Side-chain swaps in a minibinder against a fungal amidohydrolase family protein

The target was an amidohydrolase family protein from Aspergillus niger.

Target sequence: MTVDDDPLQIWRPYLQQLPAHHDPSSVNLADLENHLLNGVPRVLTRRNEIHVRLTDVYDDHRATKLHRDLESLQGFFTTESAIPDGLNIRILSIYSSASILPLKITPLFMALLLERYAVHPSFIQVLLSFGRNVHISEAGNSLLCVDERENDACES

Starting binder: SVNPQPGPNPIHILISRPNPELIAFFRRLAREAAAAAAAAGAVVLTEEELEEEVEELIELAIRELRRIRRRQ

Predicted structure:
């Protein structure tokens, strides 16, 4: 396979870092790769149709940024450190136009997000519940994924 | 083919500073939301209702952060 034909190319940075952040017994790599190839792209947009809300909570204030296009998201990924100084909580909220339509983020930026925050592969099950006929999340309205990067035993 | 089904919208990723109480709170909140959704079945929300849920989540996070600080 040439580099141009690697179907997992955008996911490789995320996949390569998983052993450093998570217990190997908690990750079925073959299943994860299959889901990234065959499931996740179908629940994400391929257009410049972005709706990602970033909410940062600090001790004395909060800040909100709304990303509505690829340029804005690109700017976020090129200019921001993973965790700003003083940040207590960051909430990334990703929307769709309707419950049955793709999420308004592209596969490339989803891959960047997963890698940047070392998101546990169990989140992929949450993504796959979106856009399939049986995937009302357990929350039914919102799902939470806690990134323990700074408190991760593998990273501390 | 299958019937359209509502999915989670929005989807949230929470990134937290290492604070065991705050992390435990969000894990409990996620478990409670999952249990409630399982009991209630499929829910379809308008765009306005989705924004209200995002604001509610943010308010809960801020409130818990303040509670933790008062105990410190």

All structures and binding outcomes here were computed, and none was measured.

The first candidate swapped binder arginine 17 to proline, probably a neutral change. This loop arginine had touched target Leu87 and made a backbone hydrogen bond with Asn88. Proline, which lacks a backbone NH, only rested against Asn88, so that bond seemed dispensable.

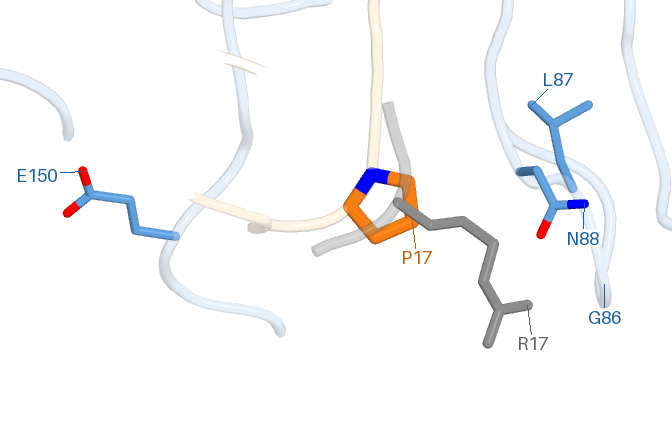
Arginine 17 to proline near target Leu87 and Asn88, with the old side chain gray, the new one orange and target residues blue. These views use one predicted model apiece and draw its polar contacts as dashes; only those that persist from model to model count as bonds in the text.

Swapping leucine 14 to isoleucine and phenylalanine 26 to isoleucine left predicted binding unchanged. Strand position 14 kept target Ile91 but lost Leu144 and a backbone bond to Cys145, while helix position 26 now only grazed Ile89. Neither swap was kept.

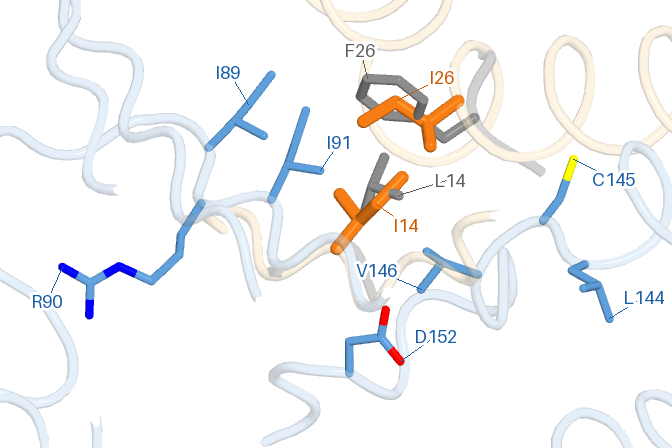
Leucine 14 and phenylalanine 26, each to isoleucine, near target Ile89, Ile91 and Leu144.

In the models, the candidate with leucine 22 to valine and glutamate 51 to serine bound less favorably than the current lead and could not be placed reliably. Leu22 had covered target Ile89, while Glu51 had formed a salt bridge with Arg53 and a hydrogen bond with Tyr95. Either shortened side chain might have fallen out of reach.

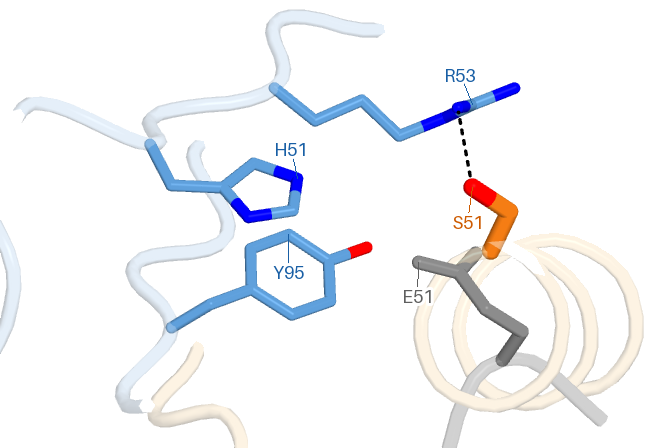
Glutamate 51 to serine near target His51, Arg53 and Tyr95.

Asparagine 3 to proline with isoleucine 13 to leucine was predicted to preserve affinity. Position 3 had no lasting contact either way. Leu13 retained the backbone bond to target Leu92 and the packing against Leu113 and Phe123, and added Val119 without evident benefit.

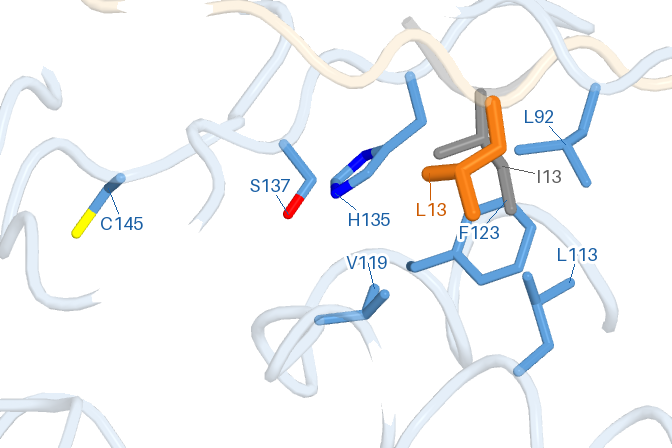
Isoleucine 13 to leucine among target Leu92, Leu113, Val119 and Phe123.

For glutamate 53 to threonine, predicted affinity improved, and this became the current lead. The glutamate, on the binder's second helix, had hydrogen-bonded to target Asn141, whereas threonine held no steady contact. The contacts did not explain the gain.

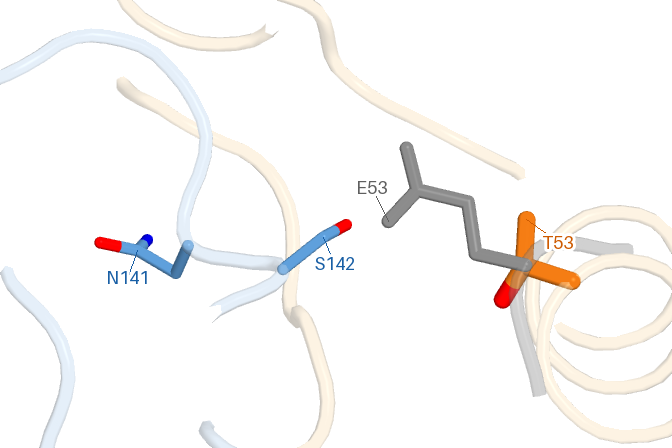
Glutamate 53 to threonine near target Asn141 and Ser142.

The alanine 37 to arginine candidate brought no predicted gain or loss. On the first helix, alanine had brushed target Ala139 through Asn141. Arginine reached Ser142 with a hydrogen bond, perhaps worth little because water competes for such bonds.

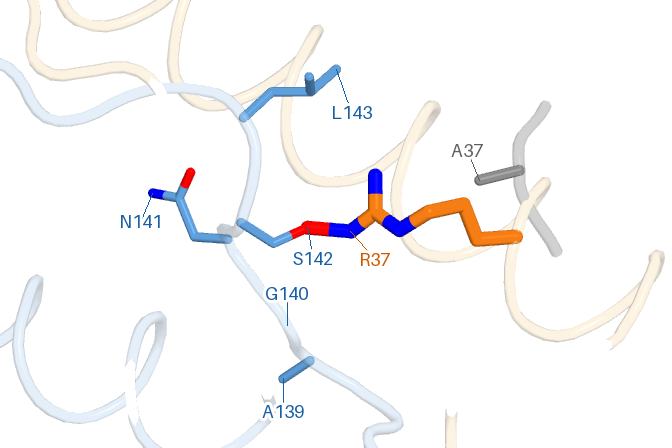
Alanine 37 to arginine beside target Ala139 through Leu143.

Glycine 7 to alanine with glutamate 55 to glutamine probably made a worse binder. Loop residue Ala7 picked up target Phe130, but uncharged Gln55 gave up the salt bridges to Arg53 and Arg62. The lost charge was the likelier cause, though not tested alone.

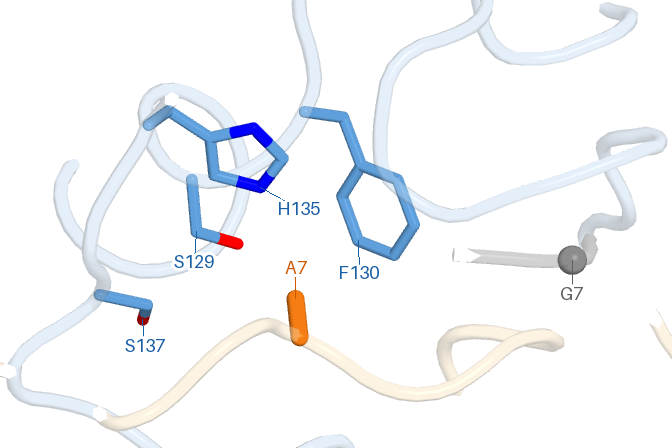
Glycine 7 to alanine near target Phe130, with the old binder laid onto the new pose.

With proline 10 to asparagine and arginine 71 to serine, predicted binding went down. Asn10, in the binder's second strand, lay against target Tyr95 as proline had, and position 71 stayed clear of the target. The binder shifted and its Val54 left Tyr95, but the cause remained unclear.

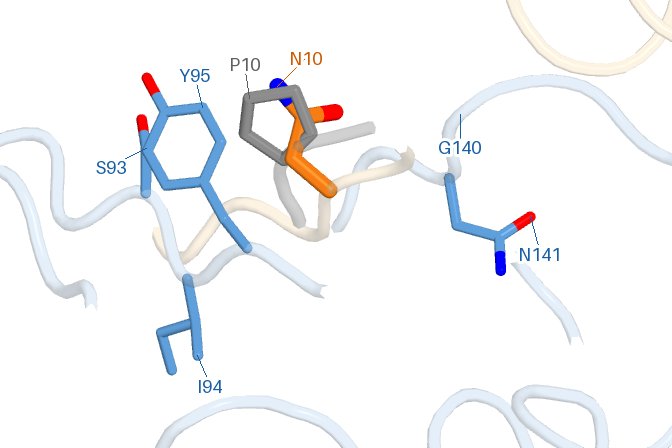
Proline 10 to asparagine beside target Ser93, Ile94 and Tyr95.

Modelled with arginine 17 to proline and valine 54 to glutamate, the binder bound far less favorably than the current lead. Helix residue Val54 had packed against target Arg53 and Tyr95. Glutamate hydrogen-bonded to Ser93 and Tyr95 instead, and binder Glu51 lost its bond to Tyr95. Since Pro17 had been harmless earlier, a charge in a packing position was the main suspect.

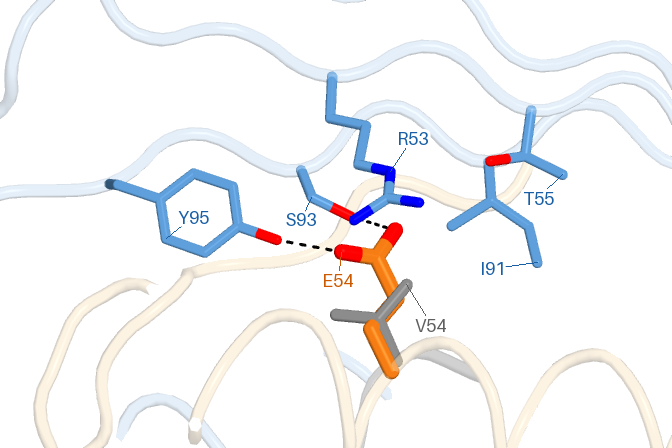
Valine 54 to glutamate near target Arg53, Ser93 and Tyr95.

Valine 44 to threonine was expected to leave affinity where it stood. Neither side chain at this loop position engaged the target consistently, and a new backbone bond from binder Leu14 to target Val146 brought no apparent advantage.

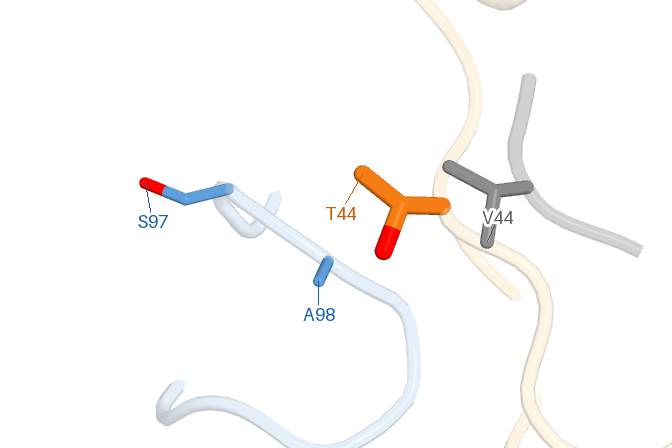
Valine 44 to threonine near target Ser97 and Ala98.

For proline 6 to asparagine, proline 10 to asparagine, asparagine 19 to threonine and leucine 60 to arginine together, predicted affinity was severely compromised. Position 6 still only skimmed the target, position 10 stayed on target Tyr95, and the others remained out of contact. The binder moved, but these contacts offered no clear explanation.

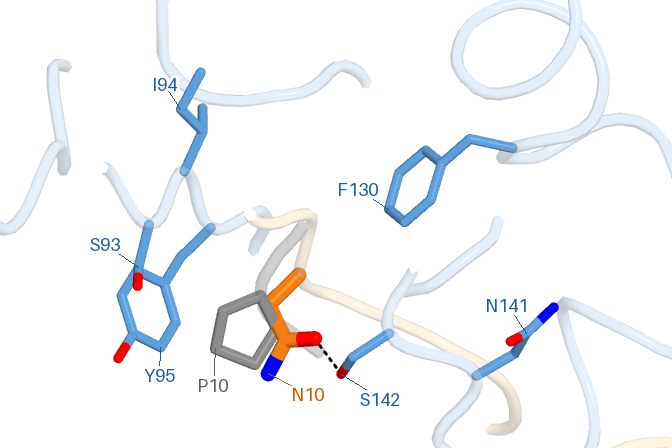
Proline 10 to asparagine near target Ser93, Tyr95 and Phe130.

The candidate with isoleucine 11 to valine, arginine 27 to glycine, alanine 42 to leucine and glutamate 51 to histidine was dropped, with far worse predicted binding and no trustworthy placement. Strand residue Ile11 had nestled among target Ile94, Leu103, Phe123 and Val126, and Glu51 had paired with Arg53. Positions 27 and 42 had been marginal, although glycine can weaken a helix. No single swap could be blamed.

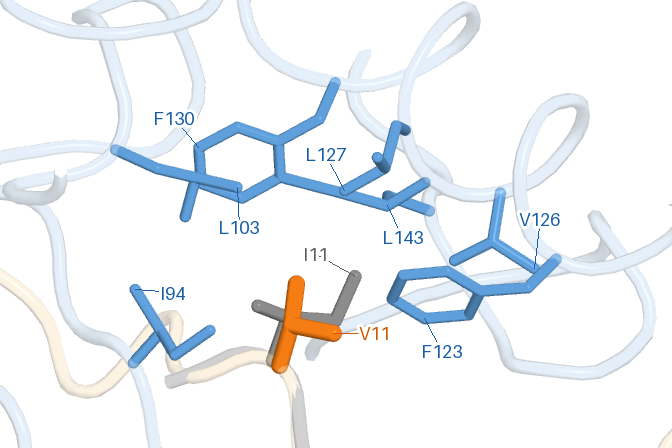
Isoleucine 11 to valine among target Ile94, Leu103, Phe123 and Val126.

Proline 8 to leucine with isoleucine 58 to serine probably weakened binding. Leu8 gave its loop a contact with target His51. On the helix, Ser58 touched Val57 and hydrogen-bonded to Arg62 but left Thr55, and binder Glu51 came away from Tyr95. A small polar group may have replaced isoleucine's bulk poorly.

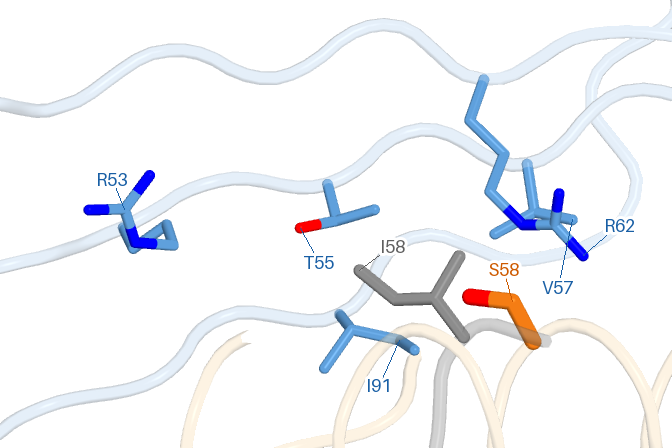
Isoleucine 58 to serine near target Thr55, Val57 and Arg62.

When isoleucine 11 went to serine and alanine 61 to asparagine, predicted binding fell sharply, and no dependable complex emerged. Ala61 had only grazed target Ile91, so suspicion fell on Ser11, small and polar for the hydrophobic patch around target Phe123.

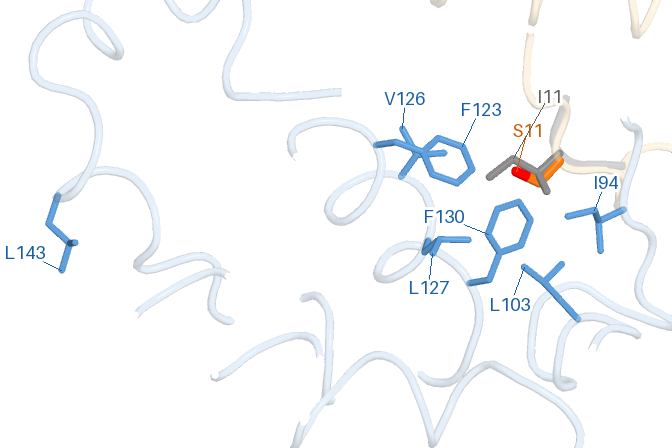
Isoleucine 11 to serine among target Ile94, Leu103, Phe123 and Val126.

In the models, combining asparagine 9 to threonine, histidine 12 to asparagine, leucine 14 to valine and leucine 50 to phenylalanine gave more favorable binding and a new lead. Thr9 settled against target Ser99, Asn12 preserved a hydrogen bond to Ser93, and Val14 loosened its hold on Ile91. Where Leu50 had met only Tyr95, the broad phenylalanine ring also covered His51, Ser93 and Ile94. That plausibly helped, but the credit belonged to the set.

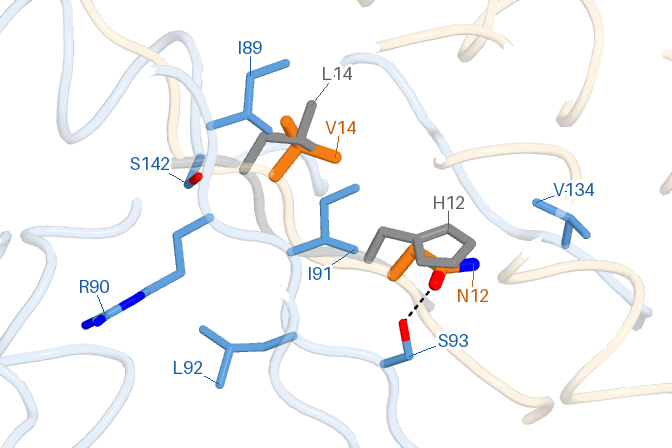
Histidine 12 to asparagine and leucine 14 to valine along target Ile89 through Ser93.

Serine 16 to asparagine with valine 54 to tyrosine was predicted to enhance affinity over the current lead, and both were kept. Strand position 16 remained peripheral. Val54 had by then touched only target Ser93, whereas tyrosine also lay against Arg53 and Thr55 and hydrogen-bonded to Thr55. Unlike glutamate, it offered polar bonding along with a large, uncharged packing surface, which may have suited this site.

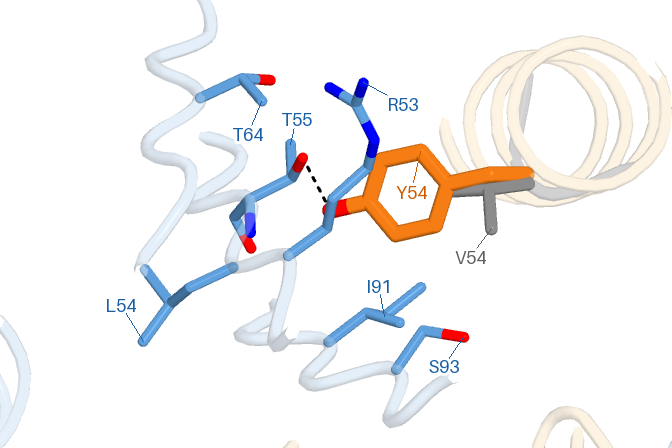
Valine 54 to tyrosine near target Arg53, Thr55 and Ser93.

For proline 4 to phenylalanine with proline 10 to asparagine, predicted affinity improved, and the pair was carried forward. Position 4, in the first strand, went from no steady contact to lying across target Val119, Ser122, Phe123 and Val126, a largely hydrophobic surface suited to a ring. Binder Val2 and Pro6 settled nearby, and Asn10 gained a hydrogen bond to target Ser93. Asn10 had appeared in weaker candidates, so either Phe4 drove the gain or the altered surroundings now suited asparagine.

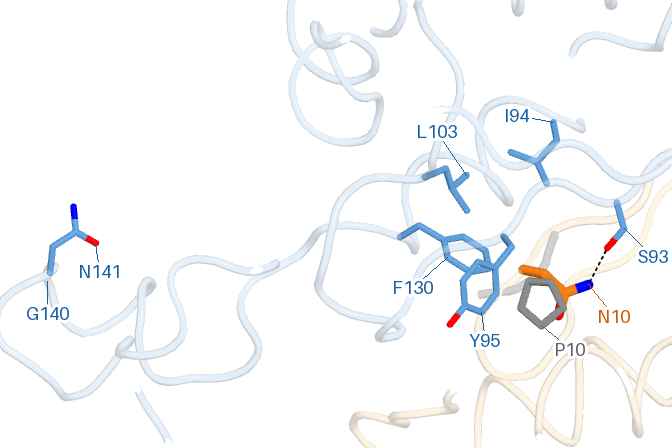
Proline 10 to asparagine near target Ser93, Ile94 and Tyr95.

The candidate with isoleucine 11 to glutamate and isoleucine 13 to valine was set aside, with far weaker predicted binding. Both positions kept their backbone bonds, but Glu11 lost its packing against target Ile94, Phe123, Val126 and Leu127, touching only Leu103 and Phe130. Val13 traded Phe123 for Leu113. Strand pairing apparently could not make up for poorer hydrophobic cover.

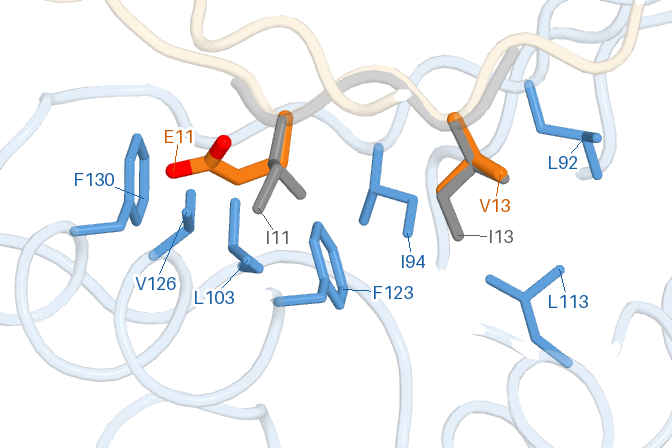
Isoleucine 11 to glutamate and isoleucine 13 to valine near target Leu103, Leu113 and Phe123.

The best design carried Phe4, Thr9, Asn10, Asn12, Val14, Asn16, Phe50, Thr53 and Tyr54. It was predicted to bind far better than the starting binder, through a confidently modelled interface.

Final binder: SVNFQPGPTNINIVINRPNPELIAFFRRLAREAAAAAAAAGAVVLTEEEFEETYEELIELAIRELRRIRRRQ

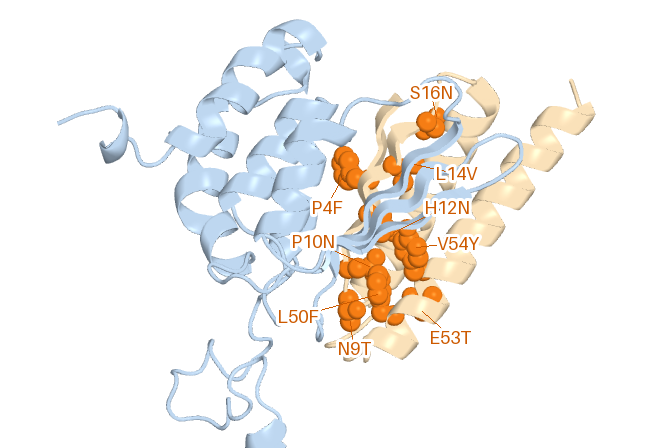
The final complex, with the target pale blue, the binder pale orange and side chains that differ from the start as orange spheres.

The predictions favored a binder strand paired with target Arg90, Leu92 and Ile94 through the backbone at positions 15, 13 and 11, with hydrophobic side chains facing Tyr117, Phe123 and Val126. Binder Ile11 looked most important, since every candidate replacing it fared far worse, though always alongside other swaps. Position 13 accepted leucine as well as isoleucine, and Phe4 extended the hydrophobic cover.

On the binder's second helix, the models favored aromatic rings at 50 and 54, against target His51, Tyr95, Arg53 and Thr55, and hydrophobic bulk at 58. They also favored glutamates at 51 and 55 opposite target Arg53 and Arg62. They argued against removing those charges, putting small polar or charged residues at 11, 54 or 58, and trading packing for an extra hydrogen bond.